Reshaping a minibinder for a bacterial response regulator

The starting design is a 65-residue minibinder that lays two helices against its target, a response regulator from Alphaproteobacteria.

Target sequence: MTDVLSGRRILVVEDESLVAMLLETVLGDMGCDVVGPVSNIGDGLSAVAGEAALDAALLDVNVAGQEVFPIAEALQARGVPFVFSTGYGESGLPEHWRGHPTVQKPFTDTAIRDALMVAMDIRTA

Starting binder: SEERELMLRALRKAIRSLKERGITRKSPEYEAIADEVLGQAKRLFPAYAEEAEAIFERRARENLN

Folding the sequences together gives this model.
């Protein structure tokens, strides 16, 4: 069975190693190529600037105690779609990011796939 | 449940990563790493916190000698 996201290059920005491993597993099962994972804002900015091909990104809102939004702005400027990941029970995004595709932890394979498809404007048949 | 299966897969991958790094239960850094992994698991999967701990400890006993 070929997943609709198969072959897509997905940047993962996540500082918790268990979550990063989970995301690599889930995205790998979908046939995605994971870029990173990177665990801090600086490495994330370097990846957005340096990667020739990024199809999408999955961004933990709080990375090593810092907010991820500089990376989100860089991706937006480059035209790369992305999804925010928020912590268990945490409230939403700042107003100008409100409504942007988001998954809340604890998440599922299905939630991650659906959010990425929305962000990338990919339809389910 | 899908959430529980994700937890199981993440913990297996964490143990595999430690084994590939040569970390054993006797390694001086093991307790700190184990505490960090379990803390992350309990925050990520609060409904399965006790099961996550039991599974991690069992797999560490079996694989990180």
């Amino acid at each position: 069975m070929t997943d609709v996201l198969s072959g897509r290059r997905i940047l993962v920005v996540e500082d918790e190693s268990l979550v990063a491993m989970l995301l690599e597993t889930v995205l790998g099962d979908m046939g995605c190529d994971v870029v990173g994972p990177v665990s801090n804002i600086g490495d994330g900015l370097s990846a957005v600037a340096g990667e020739a091909a990024l199809d999408a990104a999955l961004l933990d809102v709080n990375v090593a105690g810092q907010e991820v939004f500089p990376i989100a702005e860089a991706l937006q400027a480059r035209g790369v779609p992305f999804v925010f990941s928020t912590g268990y029970g945490e409230s939403g995004l700042p107003e100008h990011w409100r409504g942007h595709p988001t998954v809340q932890k604890p998440f599922t394979d299905t939630a991650i796939r659906d959010a990425l498809m929305v962000a990338m404007d990919i339809r389910t048949a | 449940s899908e959430e529980r299966e994700l937890m199981l897969r993440a913990l297996r991958k964490a143990i595999r990563s430690l084994k590939e790094r040569g970390i054993t239960r006797k390694s001086p850094e093991y307790e700190a790493i184990a505490d960090e992994v379990l803390g992350q698991a309990k925050r990520l999967f609060p409904a399965y916190a006790e099961e996550a701990e039991a599974i991690f400890e069992r797999r560490a006993r079996e694989n990180l000698n």

The binder's first helix runs along a target helix bearing L18, M21 and L22, with binder R9 forming a salt bridge to target D29. From the second helix, Q40 hydrogen-bonds to the target backbone and R43 pairs with target E16. Every structure and outcome here comes from computation, with nothing measured in the lab.

1. Binder L6, in the first helix, rests against target L22 and T108. How does L6Y alter recognition of the target? Predicted recognition worsens, so leucine stays. The variant cannot be placed reliably, though a tyrosine ring may simply be too bulky here.

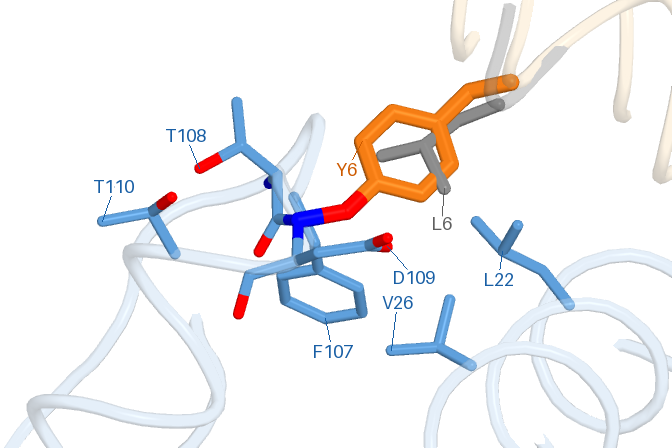
L6Y beside target L22, F107 and T108, with the old side chain gray, the new one orange and target residues blue. Only one of the repeated predictions is pictured each time, with dashes for its possible hydrogen bonds; the text goes by what most predictions agree on, which may be fewer bonds.

2. Binder V37, in the second helix, only grazes target L18. Should V37Y be considered a gain-of-binding variant? Yes, the predicted gain is large, and it becomes the running best. Y37 and binder S17 now both lie against target M21. The longer aromatic side chain probably spans a gap that valine leaves open.

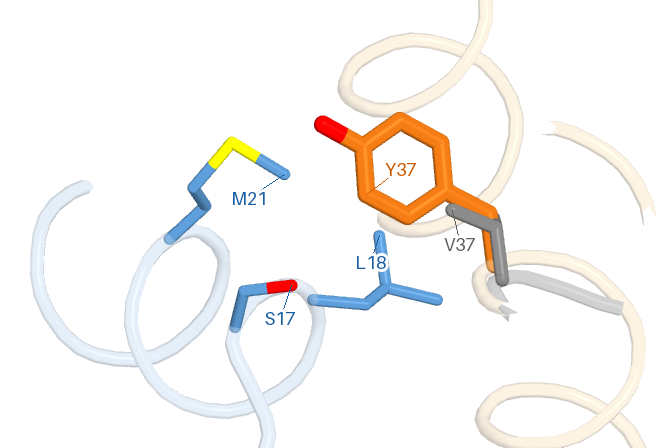
V37Y with target S17, L18 and M21.

3. Binder E2 touches target T108 near the similarly charged D109, while binder R43 pairs with target E16. Is E2S+R43K better, worse or the same as the running best? Better, by prediction, and both changes carry forward. K43 keeps the salt bridge, S2 has no lasting contact, and binder S1 hydrogen-bonds to target D109. Relief of charge repulsion is plausible, but neither change can be credited alone.

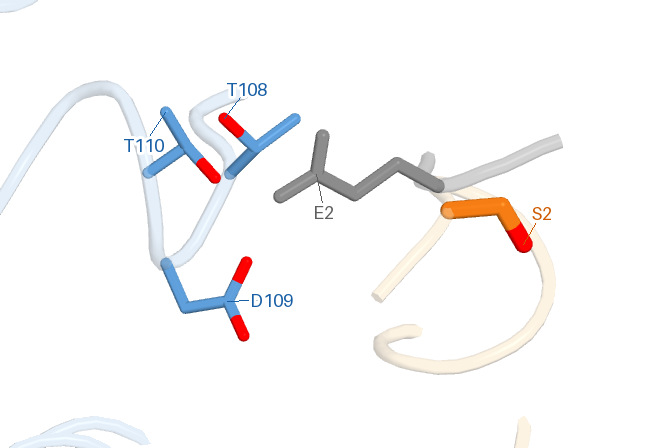
E2S near target T108, D109 and T110.

4. Binder A14 and A41, one on each contacting helix, both brush target L18. Does A14L+A41F hold the target more tightly? Seemingly not; its predicted grip loosens sharply, and both alanines stay. No dependable bound arrangement emerges. Larger side chains may overcrowd the space around that leucine.

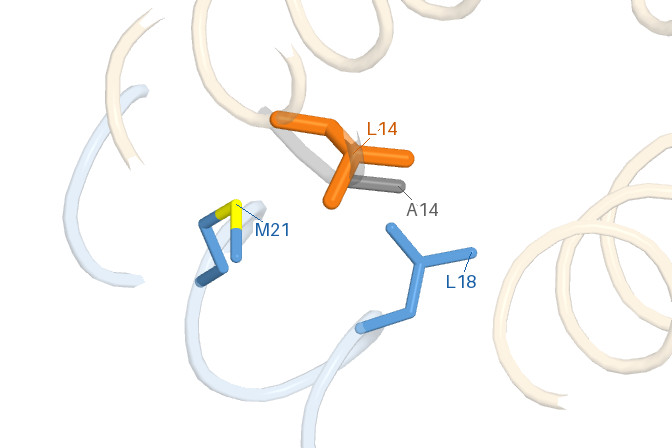
A14L beside target L18 and M21.

5. Binder Y37 leans on target M21. What does Y37H do to recognition? It worsens in the model, so tyrosine remains. Histidine still meets M21 and adds a hydrogen bond to target S17, but the binder's own S17 loses touch with M21. The smaller, more polar ring probably covers this patch less well.

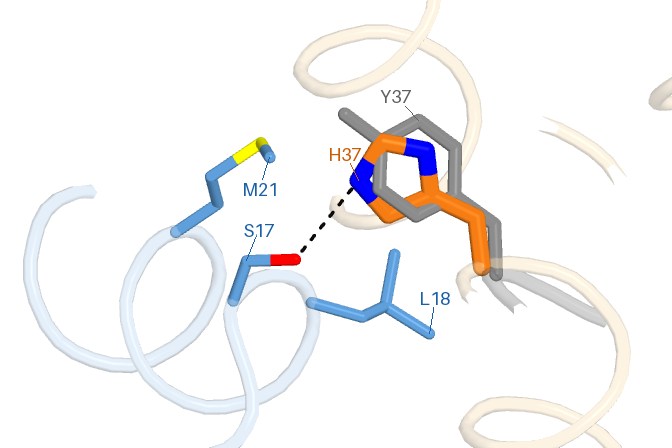
Y37H with target S17, L18 and M21.

6. Binder E3 sits against P106 in a target loop, and binder K43 pairs with target E16. Does E3Y+K43H count as a gain in binding? No, predicted binding falls steeply, and the pair is dropped. Y3 spreads over target P106, F107 and T108 and hydrogen-bonds to the P106 backbone, while H43 gives up the salt bridge and just skims target Y88. Either change could be responsible.

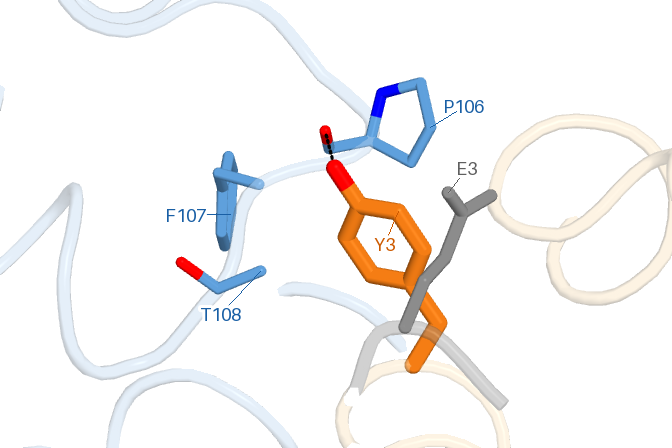
E3Y alongside target P106, F107 and T108.

7. Binder Q40 nestles against target E16 and L18, hydrogen-bonding to the latter's backbone. How does Q40H compare with the running best? Its predicted binding is far worse, so glutamine stays. The variant's placement is uncertain, but a rigid ring probably cannot reproduce the reach and geometry of glutamine's amide.

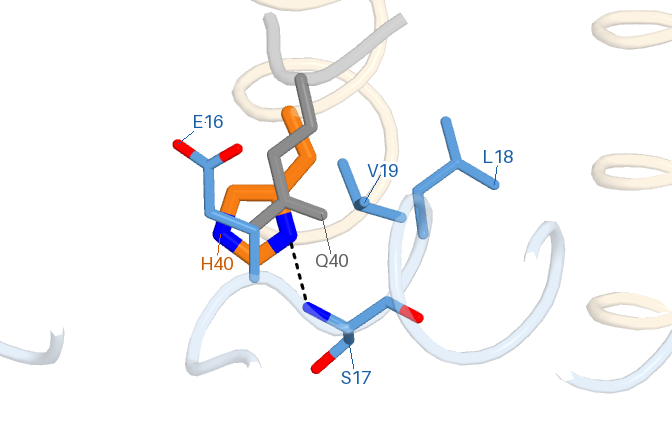
Q40H among target E16, S17, L18 and V19.

8. Binder K13, in the first helix, contacts target M21. Does K13I hold on more tightly? Seemingly yes, by a large predicted margin, making it the running best. I13 meets target L18, M21, L22 and T25, and binder A14 and Y37 settle onto target L18. A branched hydrocarbon likely suits this greasy surface better than a charged lysine.

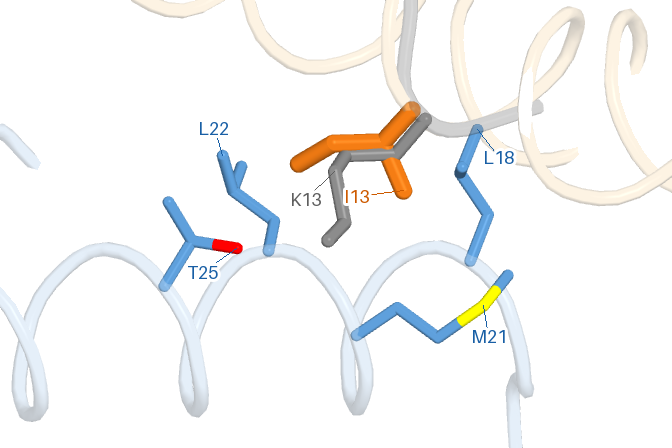
K13I with target L18, M21, L22 and T25.

9. Binder I13 covers that patch, while Q40 hydrogen-bonds to the backbone of target S17 and L18. How does I13K+Q40E affect recognition? Modelled recognition worsens greatly, and neither change is kept. K13 reaches only target M21, and E40 retains the backbone bonds but brings a negative charge near target E16. Undoing the previous gain probably hurts, and any added cost from repulsion cannot be separated out.

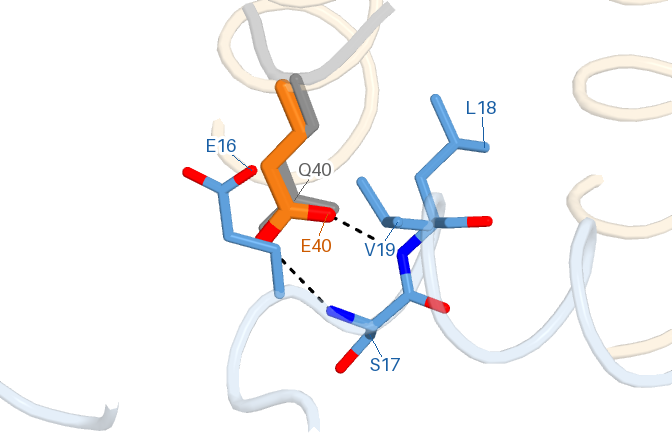
Q40E among target E16, S17, L18 and V19.

10. Binder A41 lies at the very edge of contact with target L18. Is A41F alone a gain-of-binding variant? No, it loses much of its predicted binding and is set aside. The ring does engage L18, but binder I13 and A14 come away from it, suggesting that the bulk wedges the surfaces apart.

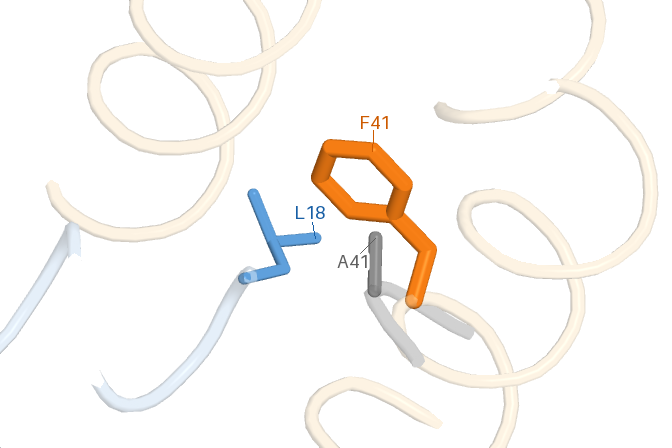
A41F next to target L18.

11. Binder Y37 covers target L18 and M21, and K43 pairs with target E16. Is Y37K+K43R better, worse or the same for binding? Worse, as computed, so the running best stands. R43 preserves the salt bridge, while K37 trades nonpolar contact for a hydrogen bond to target S17. That trade is the likelier cause, although the changes come together.

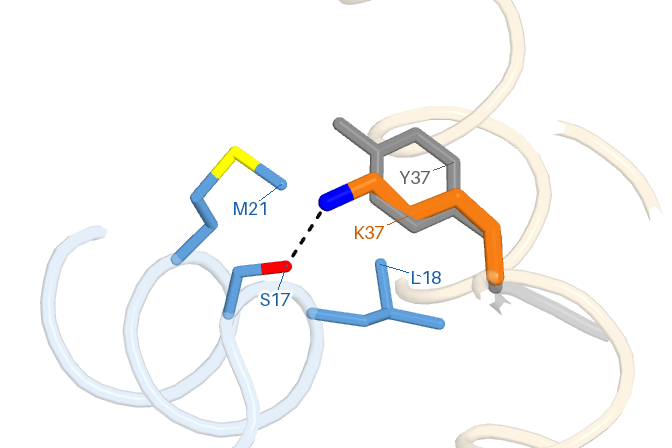
Y37K with target S17, L18 and M21.

12. Binder K43 forms a salt bridge with target E16. Does K43H by itself tighten the hold? Seemingly not; the predicted grip stays similar, and lysine is retained. Histidine hydrogen-bonds to E16, apparently an adequate substitute. This casts suspicion on E3Y in trial 6, though the surrounding design differs.

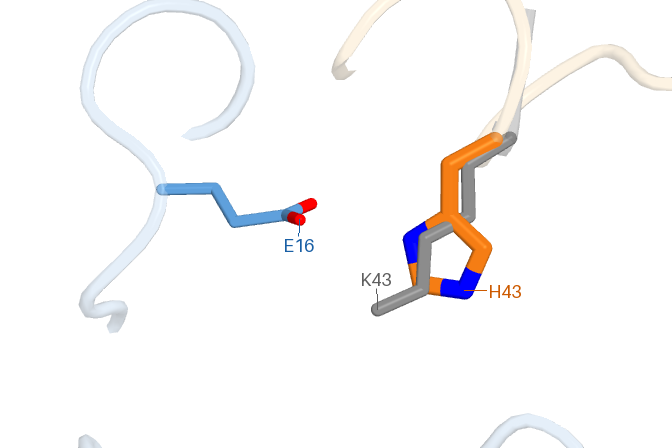
K43H next to target E16.

13. Binder I13 lies across target L18, M21, L22 and T25. How does I13Q alter recognition? It is predicted to worsen, so isoleucine stays. Glutamine only skims target M21 and T25, and binder A14 and Y37 slip off target L18. As with lysine, a polar tip seems poorly matched to this patch.

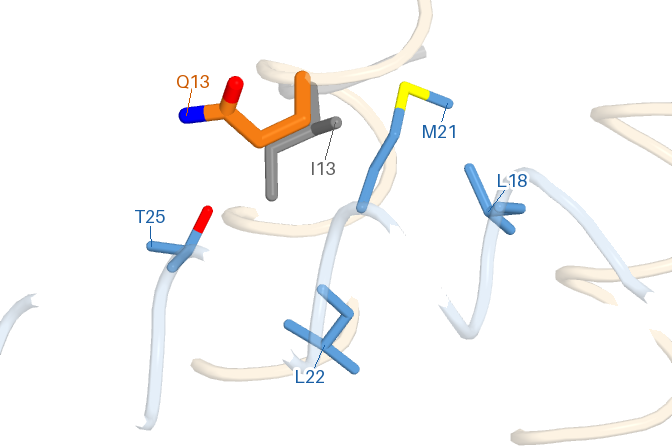
I13Q with target L18, M21, L22 and T25.

14. Binder A41 sits within the second helix, scarcely reaching target L18. Should A41P be counted as a gain? No, it brings a large predicted loss of binding and is discarded. Proline hardly reaches L18 either, while first-helix contacts with target M21, L22 and T25 thin out. It probably distorts its own helix and shifts the neighbouring one.

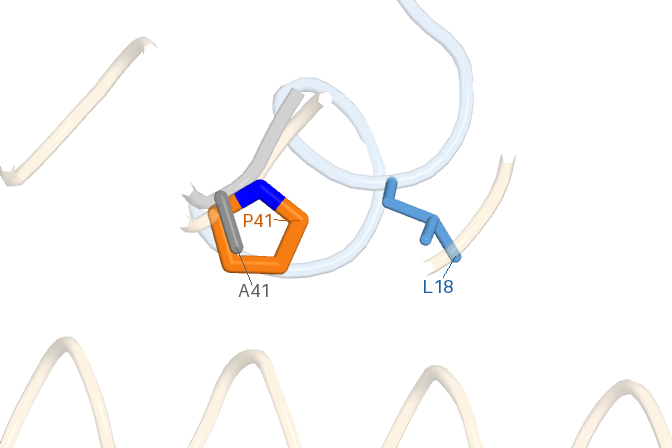
A41P next to target L18.

15. Binder A41 still makes only glancing contact with target L18. Is A41S better, worse or the same as the running best? About the same in the prediction, so alanine remains. Serine touches L18 just as lightly, and binder F45 picks up target P106. Small size, without proline's backbone strain, appears to be what matters.

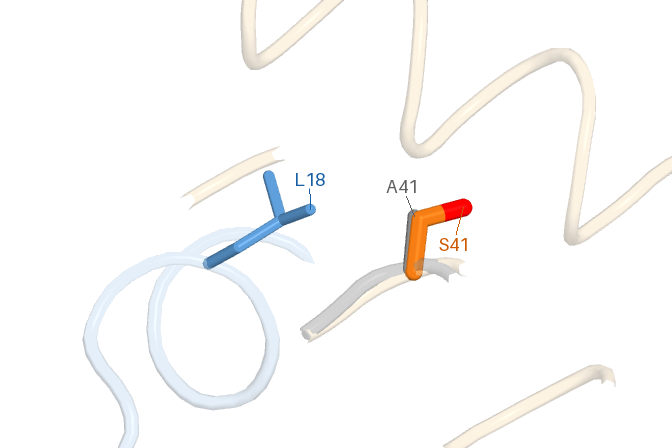
A41S next to target L18.

16. Binder F45, in the loop after the second helix, rests on target L22. Does F45D grip the target more firmly? Seemingly not; the modelled grip loosens, and phenylalanine is kept. Aspartate finds no stable partner, and binder L44 shifts from target V19 to L22. A short, charged side chain is probably poor cover for a leucine.

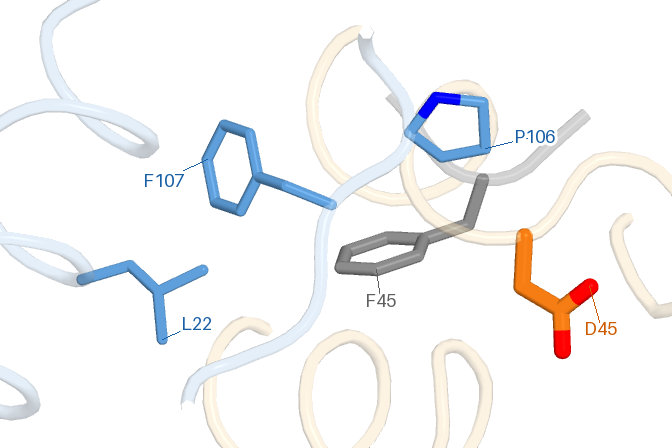
F45D near target L22, P106 and F107.

17. Binder A10 touches target L22, beside the patch under binder I13. What does A10E+I13P do to recognition? Predicted recognition deteriorates badly, and both changes are rejected. There is no trustworthy structure to read contacts from. A charge against nonpolar surface and a proline within the helix could each do harm.

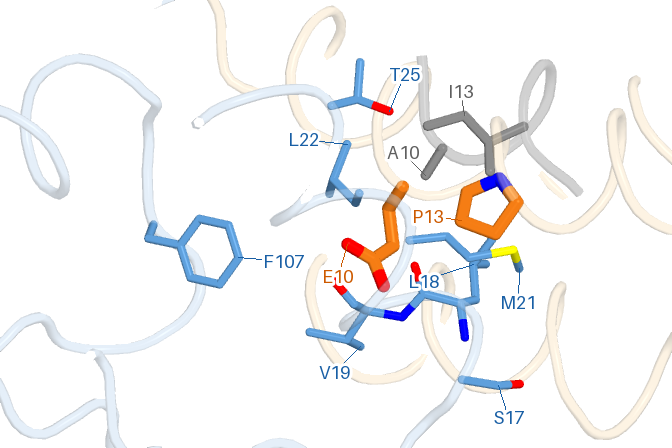
A10E+I13P laid onto the running best's pose, with target L18, M21, L22 and T25.

18. Binder Y37 lies against target L18 and M21. Should Y37R be considered a gain-of-binding variant? No, it loses predicted binding, so tyrosine stays. Arginine reaches target M21 and hydrogen-bonds to target S17, but binder positions 13, 14 and 37 all lose their hold on target L18. As with histidine, a new hydrogen bond seems not to repay poorer packing.

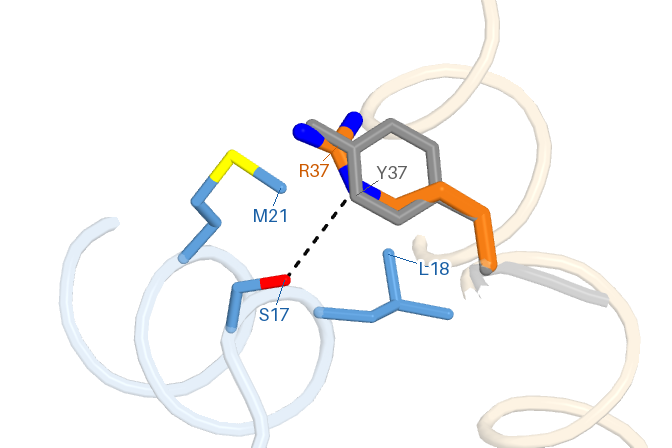
Y37R with target S17, L18 and M21.

The best design overall comes from trial 8. It carries E2S+K13I+V37Y+R43K, has a confidently modelled interface, and is predicted to bind far better than the start.

Final binder: SSERELMLRALRIAIRSLKERGITRKSPEYEAIADEYLGQAKKLFPAYAEEAEAIFERRARENLN

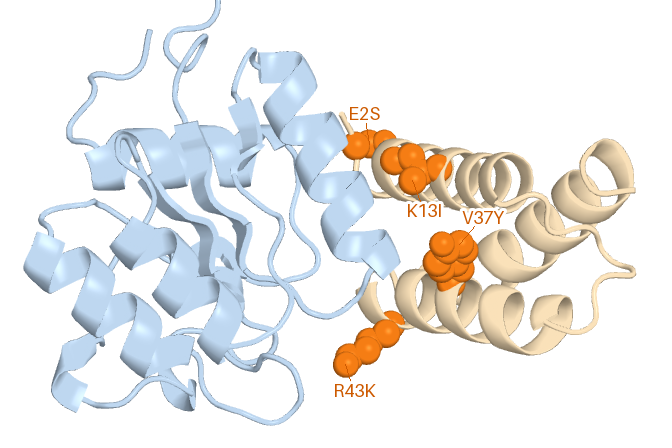
The whole final complex, with the target pale blue, the binder pale orange and side chains that differ from the start as orange spheres.

Above all, the predictions favor close nonpolar cover of target L18, M21 and L22. On the binder, that means isoleucine at 13 and tyrosine at 37, supported by F45 and by L6 against the nearby target loop. They also favor glutamine at binder position 40 to bond with the target backbone, and a small alanine or serine at 41. Binder position 43 is more forgiving, with lysine or histidine serving as a partner for target E16.

The predictions disfavor bulky rings at binder positions 6 and 41, proline in the contacting helices, and charged or more polar replacements at 13, 37 and 45. Acidic side chains near target E16 or D109 may also be worth avoiding, though that evidence comes only from paired changes.